The target is a DUF1330 domain-containing protein from Pseudomonadota.

Target sequence: MHLIEILLPLRDADGEAFPAEYYDDLAQHLTDKFGGVTSFLRAPAEGRWHGGGATQREDIAVMEVMARSFDREWWAALKNELTAKFRQEELIVRCQMVELL

Starting nanobody binder, numbered sequentially along the chain: QVQLQESGGGLVQAGGSLRLSCAASGRTSDINAMGWFRQAPGKEREFVTAISVITGITNYADSVKGRFTISRDNAKNTAYLQMNSLKPEDTAVYYCAGSDRLDVDDEKDYDYWGQGTQVTVSS

Predicted structure:
């Protein structure tokens, strides 16, 4: 099994929230294609409080997909489309092998 | 087993507008991009436009930019092609196409095809 994570910003460079349908449409399509998606808010792991006082890292949504196979070309194309849609330099999409017990 | 059904073709005068629809049915989760192609008599089928079902990102052939707009209603699994400022050169059979791939602008990237709908633009 593959665990795929898609890290999405909640706000653009001007601090404006992206439309909710960006996330809802993506989640619905991933659910239809892979049978389910888990989405949650994640703060980036860093020493924000300790050293810098930065708290804005709560602007990350994470979508997780479990898949039997990993089509690299398909996921790379999706990453590129999401990068453009969310006006990013590069989105993080990562994949790891997991075992289901 | 994906089926695509076009509608909305017809006869229109130059400068006029038409709106084409393409309804997808069956295993629609296999469709990640929907596109429109067209074929004039005696010519190869050519790309017109496509939309990502997932992100809504669109791509247009240079010949139709600024005149045609693709959109999609995800709830209805339907893509729309709004054609404005039509020219006689736009006369063709218009085909809806679907692909399980993304970033697709070549007809060989598409696995599912509609039967086509005739658009005729009179001068």
């Amino acid at each position: 099994m593959h665990l795929i994570e898609i890290l999405l910003p909640l706000r653009d460079a001007d601090g404006e929230a992206f439309p909710a349908e960006y996330y809802d449409d993506l989640a619905q399509h991933l659910t239809d294609k892979f049978g389910g998606v888990t989405s949650f808010l994640r703060a980036p792991a860093e020493g924000r409080w300790h050293g810098g006082g930065a708290t804005q890292r709560e602007d990350i949504a994470v979508m997780e997909v479990m898949a039997r196979s990993f089509d690299r070309e398909w996921w790379a194309a999706l990453k590129n489309e999401l990068t453009a849609k969310f006006r990013q330099e590069e989105l993080i999409v990562r994949c790891q092998m997991v075992e289901l017990l | 087993q994906v089926q695509l059904q076009e509608s909305g073709g017809g006869l229109v005068q130059a400068g006029g507008s038409l709106r084409l629809s393409c309804a997808a049915s069956g295993r629609t989760s296999d469709i990640n991009a929907m596109g429109w192609f067209r074929q004039a008599p005696g010519k190869e089928r050519e790309f017109v436009t496509a939309i990502s079902v997932i992100t809504g990102i669109t791509n247009y052939a240079d010949s139709v930019k600024g005149r045609f707009t693709i959109s999609r209603d995800n709830a209805k699994n339907t893509a729309y092609l709004q054609m404005n400022s039509l020219k006689p050169e736009d006369t063709a059979v218009y085909y809806c196409a679907g692909s399980d791939r993304l970033d697709v602008d070549d007809e060989k990237d598409y696995d599912y095809w509609g039967q086509g709908t005739q658009v005729t633009v009179s001068s």

Every structure and binding outcome here comes from computation rather than measurement.

The first design is L102F+D103N, in the binder's CDR3 loop. Leu102 rests against the target's Trp74, Ala77, Leu78 and Glu81, while Asp103 only grazes Glu81. The pair is predicted to leave binding about the same, so the starting binder remains the best design so far. Phe102 covers the same residues, suggesting that this patch accepts either large hydrophobic side chain. Elsewhere, binder Ile54 reaches target Leu26, while binder Val53 loses its contact with His29 and Asp100 its backbone hydrogen bond to Trp74.

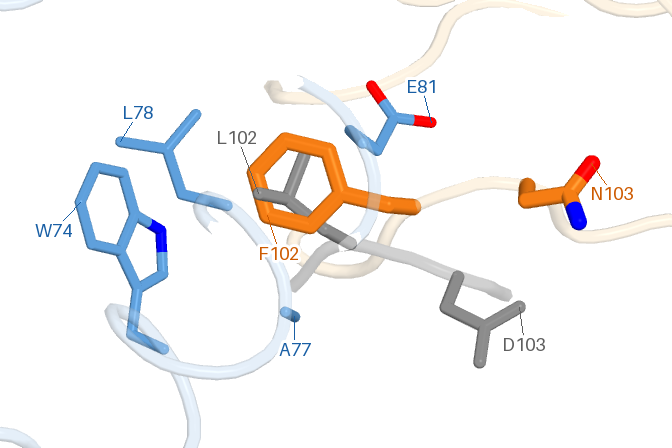
L102F+D103N beside target Trp74, Ala77, Leu78 and Glu81, with old side chains gray, new ones orange and target residues blue. Each close-up shows one of several predicted models, with close polar atoms joined by dashes; the discussion ignores those that don't recur across predictions.

Next comes S29K+S52H. The binder's Ser29, in CDR1, lies against target Asp32, and its Ser52, in CDR2, hydrogen-bonds to target Glu81. Predicted binding under these replacements is impaired, and they are dropped. No reliable bound structure emerges. Both serines give way to much larger residues, and histidine may be unable to reproduce the short hydroxyl's bond to Glu81.

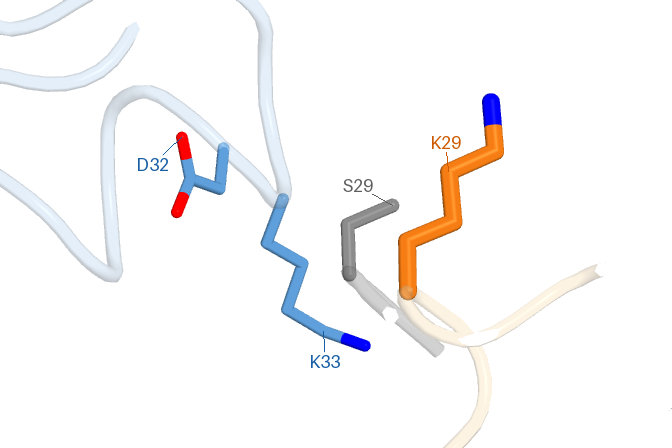
S29K with target Asp32 and Lys33.

In T55V+D100K, the binder's Thr55 is a well-connected CDR2 residue: it hydrogen-bonds to target Glu81, touches Glu81, Leu82 and Lys85, and has a backbone hydrogen bond to Lys85. Asp100 has its backbone bond to Trp74. Against the best design so far, this pair likely loses on binding. The model cannot place it with confidence. Valine has threonine's shape without the hydroxyl that could bond to Glu81, although the charge reversal at position 100 may also matter.

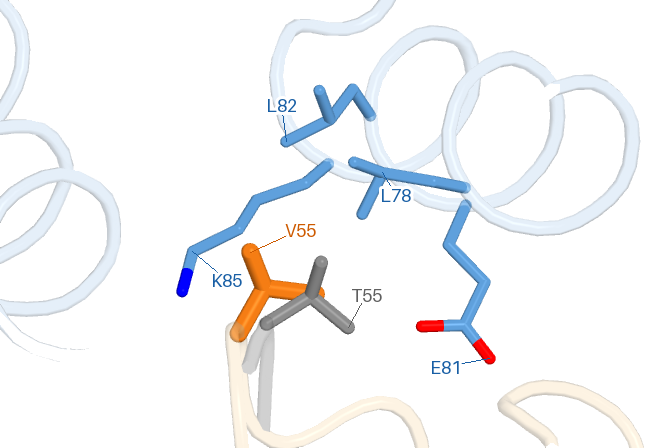
T55V laid onto the earlier design's pose, with target Leu78, Glu81, Leu82 and Lys85.

V53Q+D103R replaces binder Val53, which sits against target His29, and Asp103, at the fringe of Glu81. The predicted effect on binding is a reduction, and the starting binder stays. With the bound position uncertain, no contacts explain the result. Arginine might be expected to suit a nearby glutamate, but charge matching on paper is not enough for this pair.

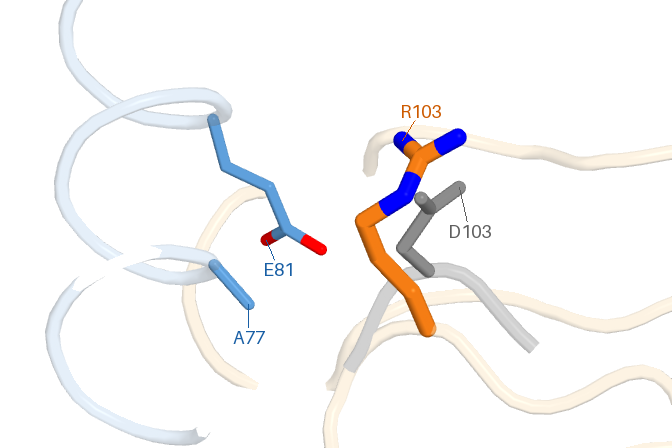
D103R with target Ala77 and Glu81.

I31E+L102V alters binder Ile31, which in CDR1 just brushes target His29, and Leu102, on the patch around Trp74 and Leu78. Modelled binding afterwards is worse than that of the best design so far. There is no dependable complex to inspect. Valine may be too short for a patch that both leucine and phenylalanine span, but the new charge at position 31 could equally be responsible.

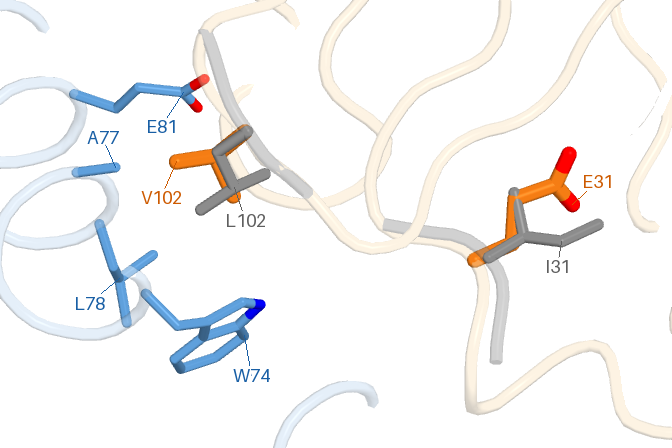
L102V and I31E, with target Trp74, Ala77, Leu78 and Glu81.

V53L+D103G returns to binder Val53, against target His29, and Asp103, which barely reaches Glu81. Introducing these replacements raises the predicted affinity, and this becomes the best design so far. Leu53 makes a backbone hydrogen bond to His29, so the loop may settle a little differently. Gly103 removes a negative charge near Glu81, though asparagine did that too, in a design with no net gain. Neither replacement can take sole credit. Binder Arg72, in the framework, now lies near the similarly charged target Lys85.

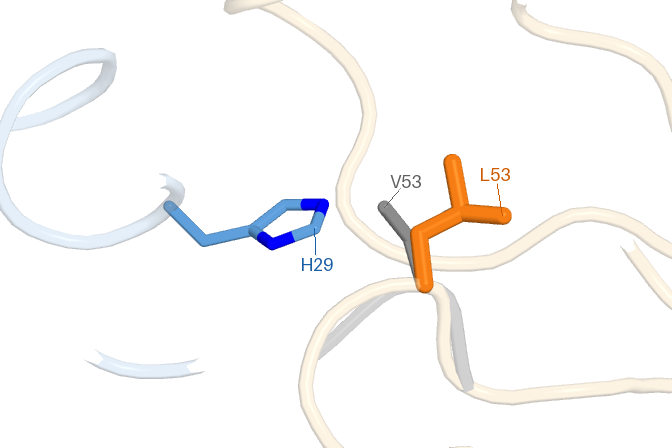
V53L with target His29.

On this new background comes T55V+L102Q. Binder Thr55 still bonds to target Glu81 and Lys85 and touches Leu82, while Leu102 covers Ala77, Leu78 and Glu81. This combination is predicted to worsen binding greatly and is discarded. No trustworthy pose is found. It plausibly mismatches two sites at once, removing a hydroxyl from a polar partner and putting an amide on a largely hydrophobic patch.

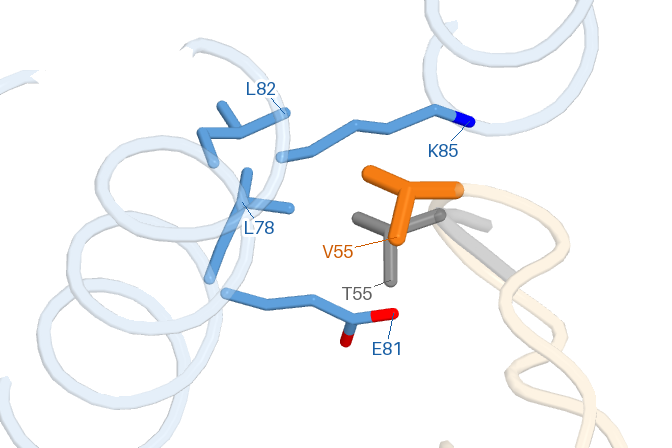
T55V with target Leu78, Glu81, Leu82 and Lys85.

L53D+L102F changes binder Leu53, with its backbone bond to target His29, and Leu102, over Ala77, Leu78 and Glu81. Predicted binding is severely impaired, and the best design so far stands. The binder has no well-defined placement. Since Phe102 was tolerated earlier, albeit on another background, suspicion falls on Asp53, whose charge may be costly to shield from water.

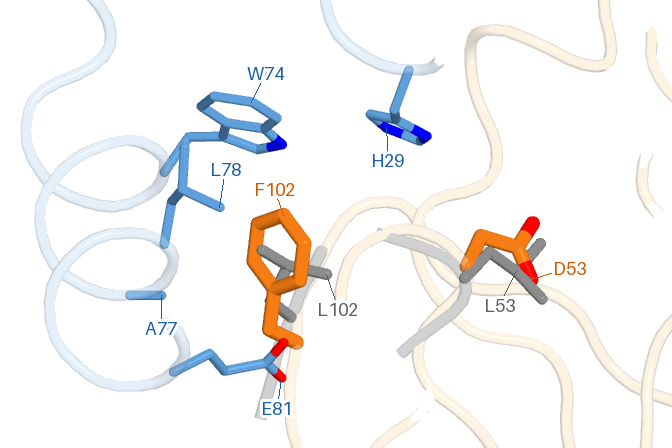
L102F and L53D, with target His29, Trp74, Ala77, Leu78 and Glu81.

T55Y+L102M again takes binder Thr55, bonded to target Glu81 and Lys85, together with Leu102 beside Leu78. Against the best design so far, it likely loses on binding by a wide margin. The modelled complex is unreliable. Methionine is a fairly mild substitute for leucine, so tyrosine is the likelier problem: it has a hydroxyl, but at the far end of a bulky ring.

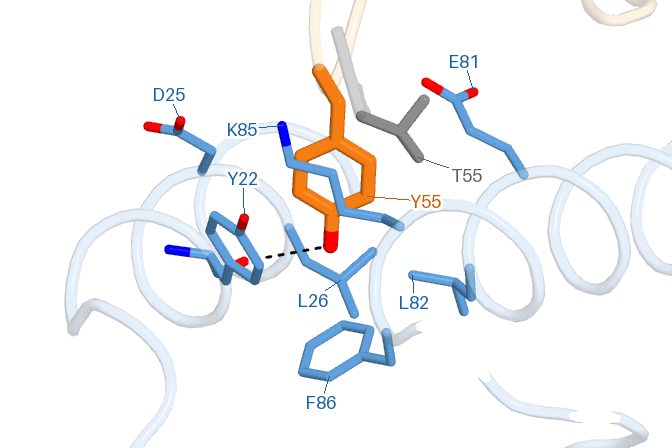
T55Y with target Tyr22, Asp25, Leu26, Glu81, Leu82, Lys85 and Phe86.

S29A+S52L replaces binder Ser29, now only skimming target Asp32, and Ser52, a hydrogen-bond partner of Glu81. The predicted effect on binding is a large reduction, and neither is kept. Again the pose is uncertain. Both leucine and the earlier histidine are bulkier than serine, which suggests that position 52 needs a small polar group, although position 29 changed in both designs too.

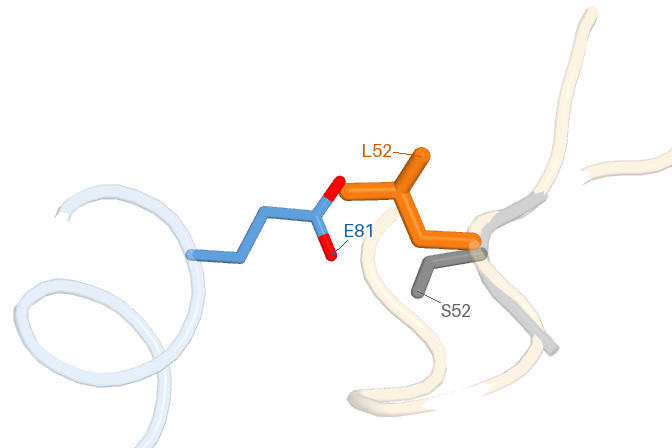
S52L laid onto the earlier design's pose, with target Glu81.

I54T+I57R concerns two CDR2 residues. Binder Ile54 nestles among target His29, Trp74 and Leu78, and Ile57 leans on Glu81. Modelled binding after these replacements is far worse than that of the best design so far. No convincing complex forms. Threonine probably fills the hydrophobic site poorly, and arginine brings a positive charge close to Lys85 as well as Glu81.

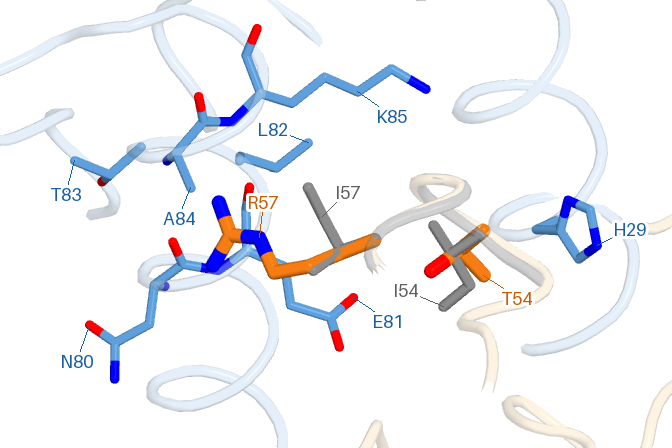
I54T+I57R laid onto the earlier design's pose, with target His29 and the stretch from Asn80 to Lys85.

L53F+I57V changes binder Leu53, backbone-bonded to target His29, and Ile57, against Glu81. Introducing the pair lowers the predicted affinity, so it is set aside. Phe53 keeps the backbone bond and Val57 still touches Glu81, so the contacts do not explain the loss. A subtler difference in fit may be involved.

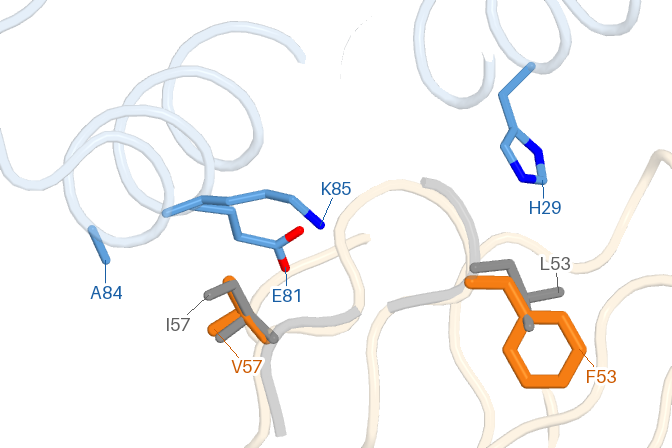
I57V and L53F, with target His29, Glu81, Ala84 and Lys85.

Consider I54H+T55E, which replaces binder Ile54, among target His29, Trp74 and Leu78, and Thr55, bonded to Glu81 and Lys85. It is predicted to worsen binding sharply and is not retained. The model finds no secure placement. Histidine makes a hydrophobic contact more polar, and glutamate puts a negative charge where it would probably repel Glu81.

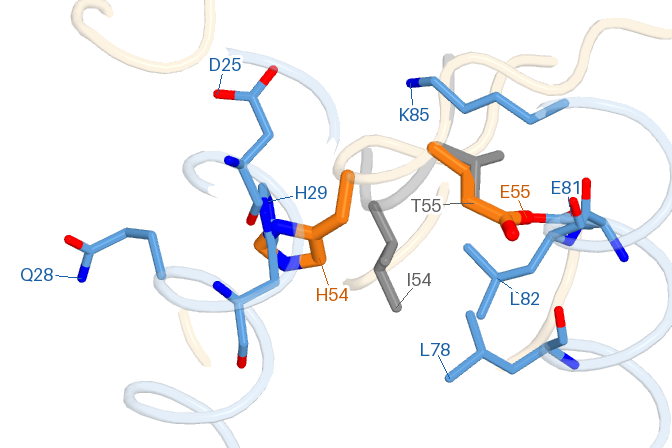
T55E and I54H laid onto the earlier design's pose, with target Asp25, Gln28, His29, Leu78, Glu81, Leu82 and Lys85.

N32D+D111P pairs a CDR1 replacement with one in CDR3. Binder Asn32 at this stage simply rests on target Trp74, and Asp111 has no lasting target contact. Predicted binding is greatly improved, making this the best design so far. The binder's new Asp32 stays against Trp74, hydrogen-bonds to His29 and Trp74, and forms a salt bridge with target Lys33, while binder Asp100 loses its backbone bond to Trp74. A carboxylate suits this cluster of hydrogen-bond donors and positive charge, and probably explains the gain. Pro111 makes no steady contact but could contribute by stiffening its loop.

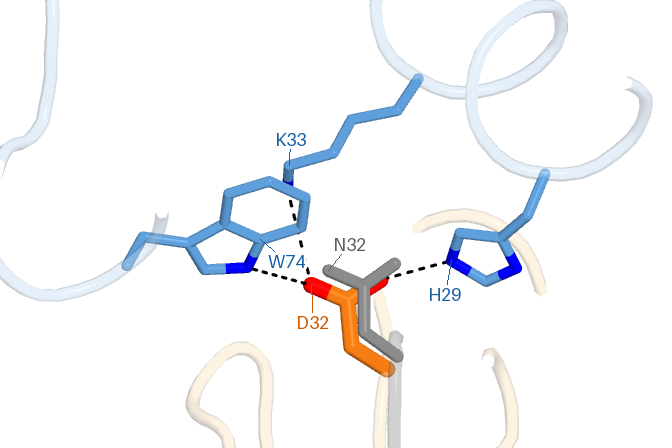
N32D with target His29, Lys33 and Trp74.

G56S+I57T changes binder Gly56, which grazes target Lys85, and Ile57, now against both Glu81 and Lys85. Against the best design so far, it likely ties on binding and is not adopted. Ser56 has no steady contact, Thr57 touches only Glu81, and binder Arg72 is no longer close to Lys85. Small losses and relief of repulsion may cancel, or these positions may simply tolerate small polar residues.

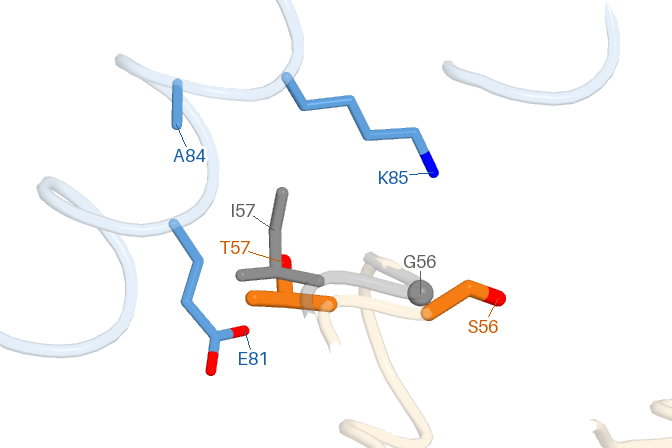
I57T and G56S, with target Glu81, Ala84 and Lys85.

I54L+D100N replaces binder Ile54, in contact with target His29, Trp74 and Leu78, and Asp100, now only brushing Trp74. The predicted effect on binding is an improvement, and this becomes the best design so far. Leu54 keeps the old contacts and also reaches Leu26 and Leu30, whereas Asn100 remains marginal. Binder Ile31 gains a backbone bond to His29, binder Asp32 and Leu53 settle against Lys33 and His29 respectively, and Arg72 is no longer near Lys85. Leucine branches farther from the backbone than isoleucine and probably fills the site better, though it is not tested alone.

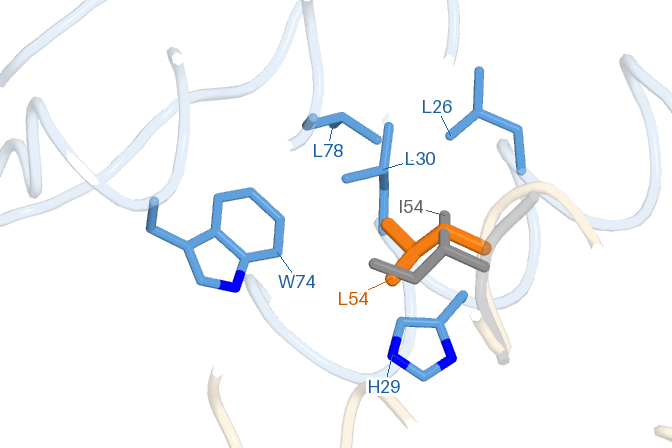
I54L with target Leu26, His29, Leu30, Trp74 and Leu78.

I31L+D32T changes binder Ile31, backbone-bonded to target His29, and binder Asp32, which bonds to His29 and Trp74 and pairs with Lys33. Modelled binding afterwards is far worse than that of the best design so far. Leu31 hardly meets His29, and Thr32 only rests on Trp74. Binder Leu54 also loses Leu30, and new Trp74 contacts from Asn100 and Leu102 do not compensate. Losing the carboxylate's network is the likeliest cause, consistent with the gain when it arrived.

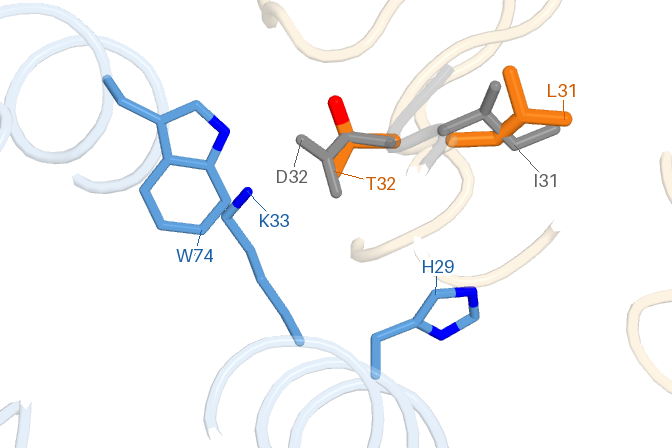
D32T and I31L, with target His29, Lys33 and Trp74.

The best design overall carries N32D+V53L+I54L+D100N+D103G+D111P. It is predicted to bind far better than the start, with a confidently modelled interface that includes a salt bridge from binder Arg72 to target Asp25.

Final sequence: QVQLQESGGGLVQAGGSLRLSCAASGRTSDIDAMGWFRQAPGKEREFVTAISLLTGITNYADSVKGRFTISRDNAKNTAYLQMNSLKPEDTAVYYCAGSNRLGVDDEKDYPYWGQGTQVTVSS

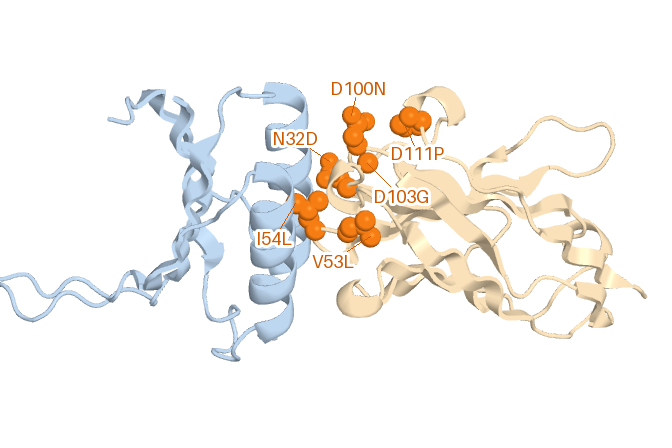
The whole final complex, target pale blue and binder pale orange, with side chains that differ from the start as orange spheres.

The predictions favor a binder that covers the hydrophobic surface of the target's helices and satisfies the polar residues on either side. Binder position 54 does best with leucine, reaching target Leu26, His29, Leu30, Trp74 and Leu78. Leucine is also favored at 53, beside His29, and a large hydrophobic residue at 102, over Ala77 and Leu78. On one side, aspartate at binder position 32 engages His29, Lys33 and Trp74. On the other, the small hydroxyl-bearing Ser52 and Thr55 hold Glu81. Positions 56 and 57 appear to accept small polar residues.

Since replacements always came in pairs, the cautions for single positions are inferences. The predictions argue against removing the carboxylate at 32, adding bulk or dropping the hydroxyl at 52 or 55, putting polar or charged side chains at 53 or 54, and making 102 short or polar.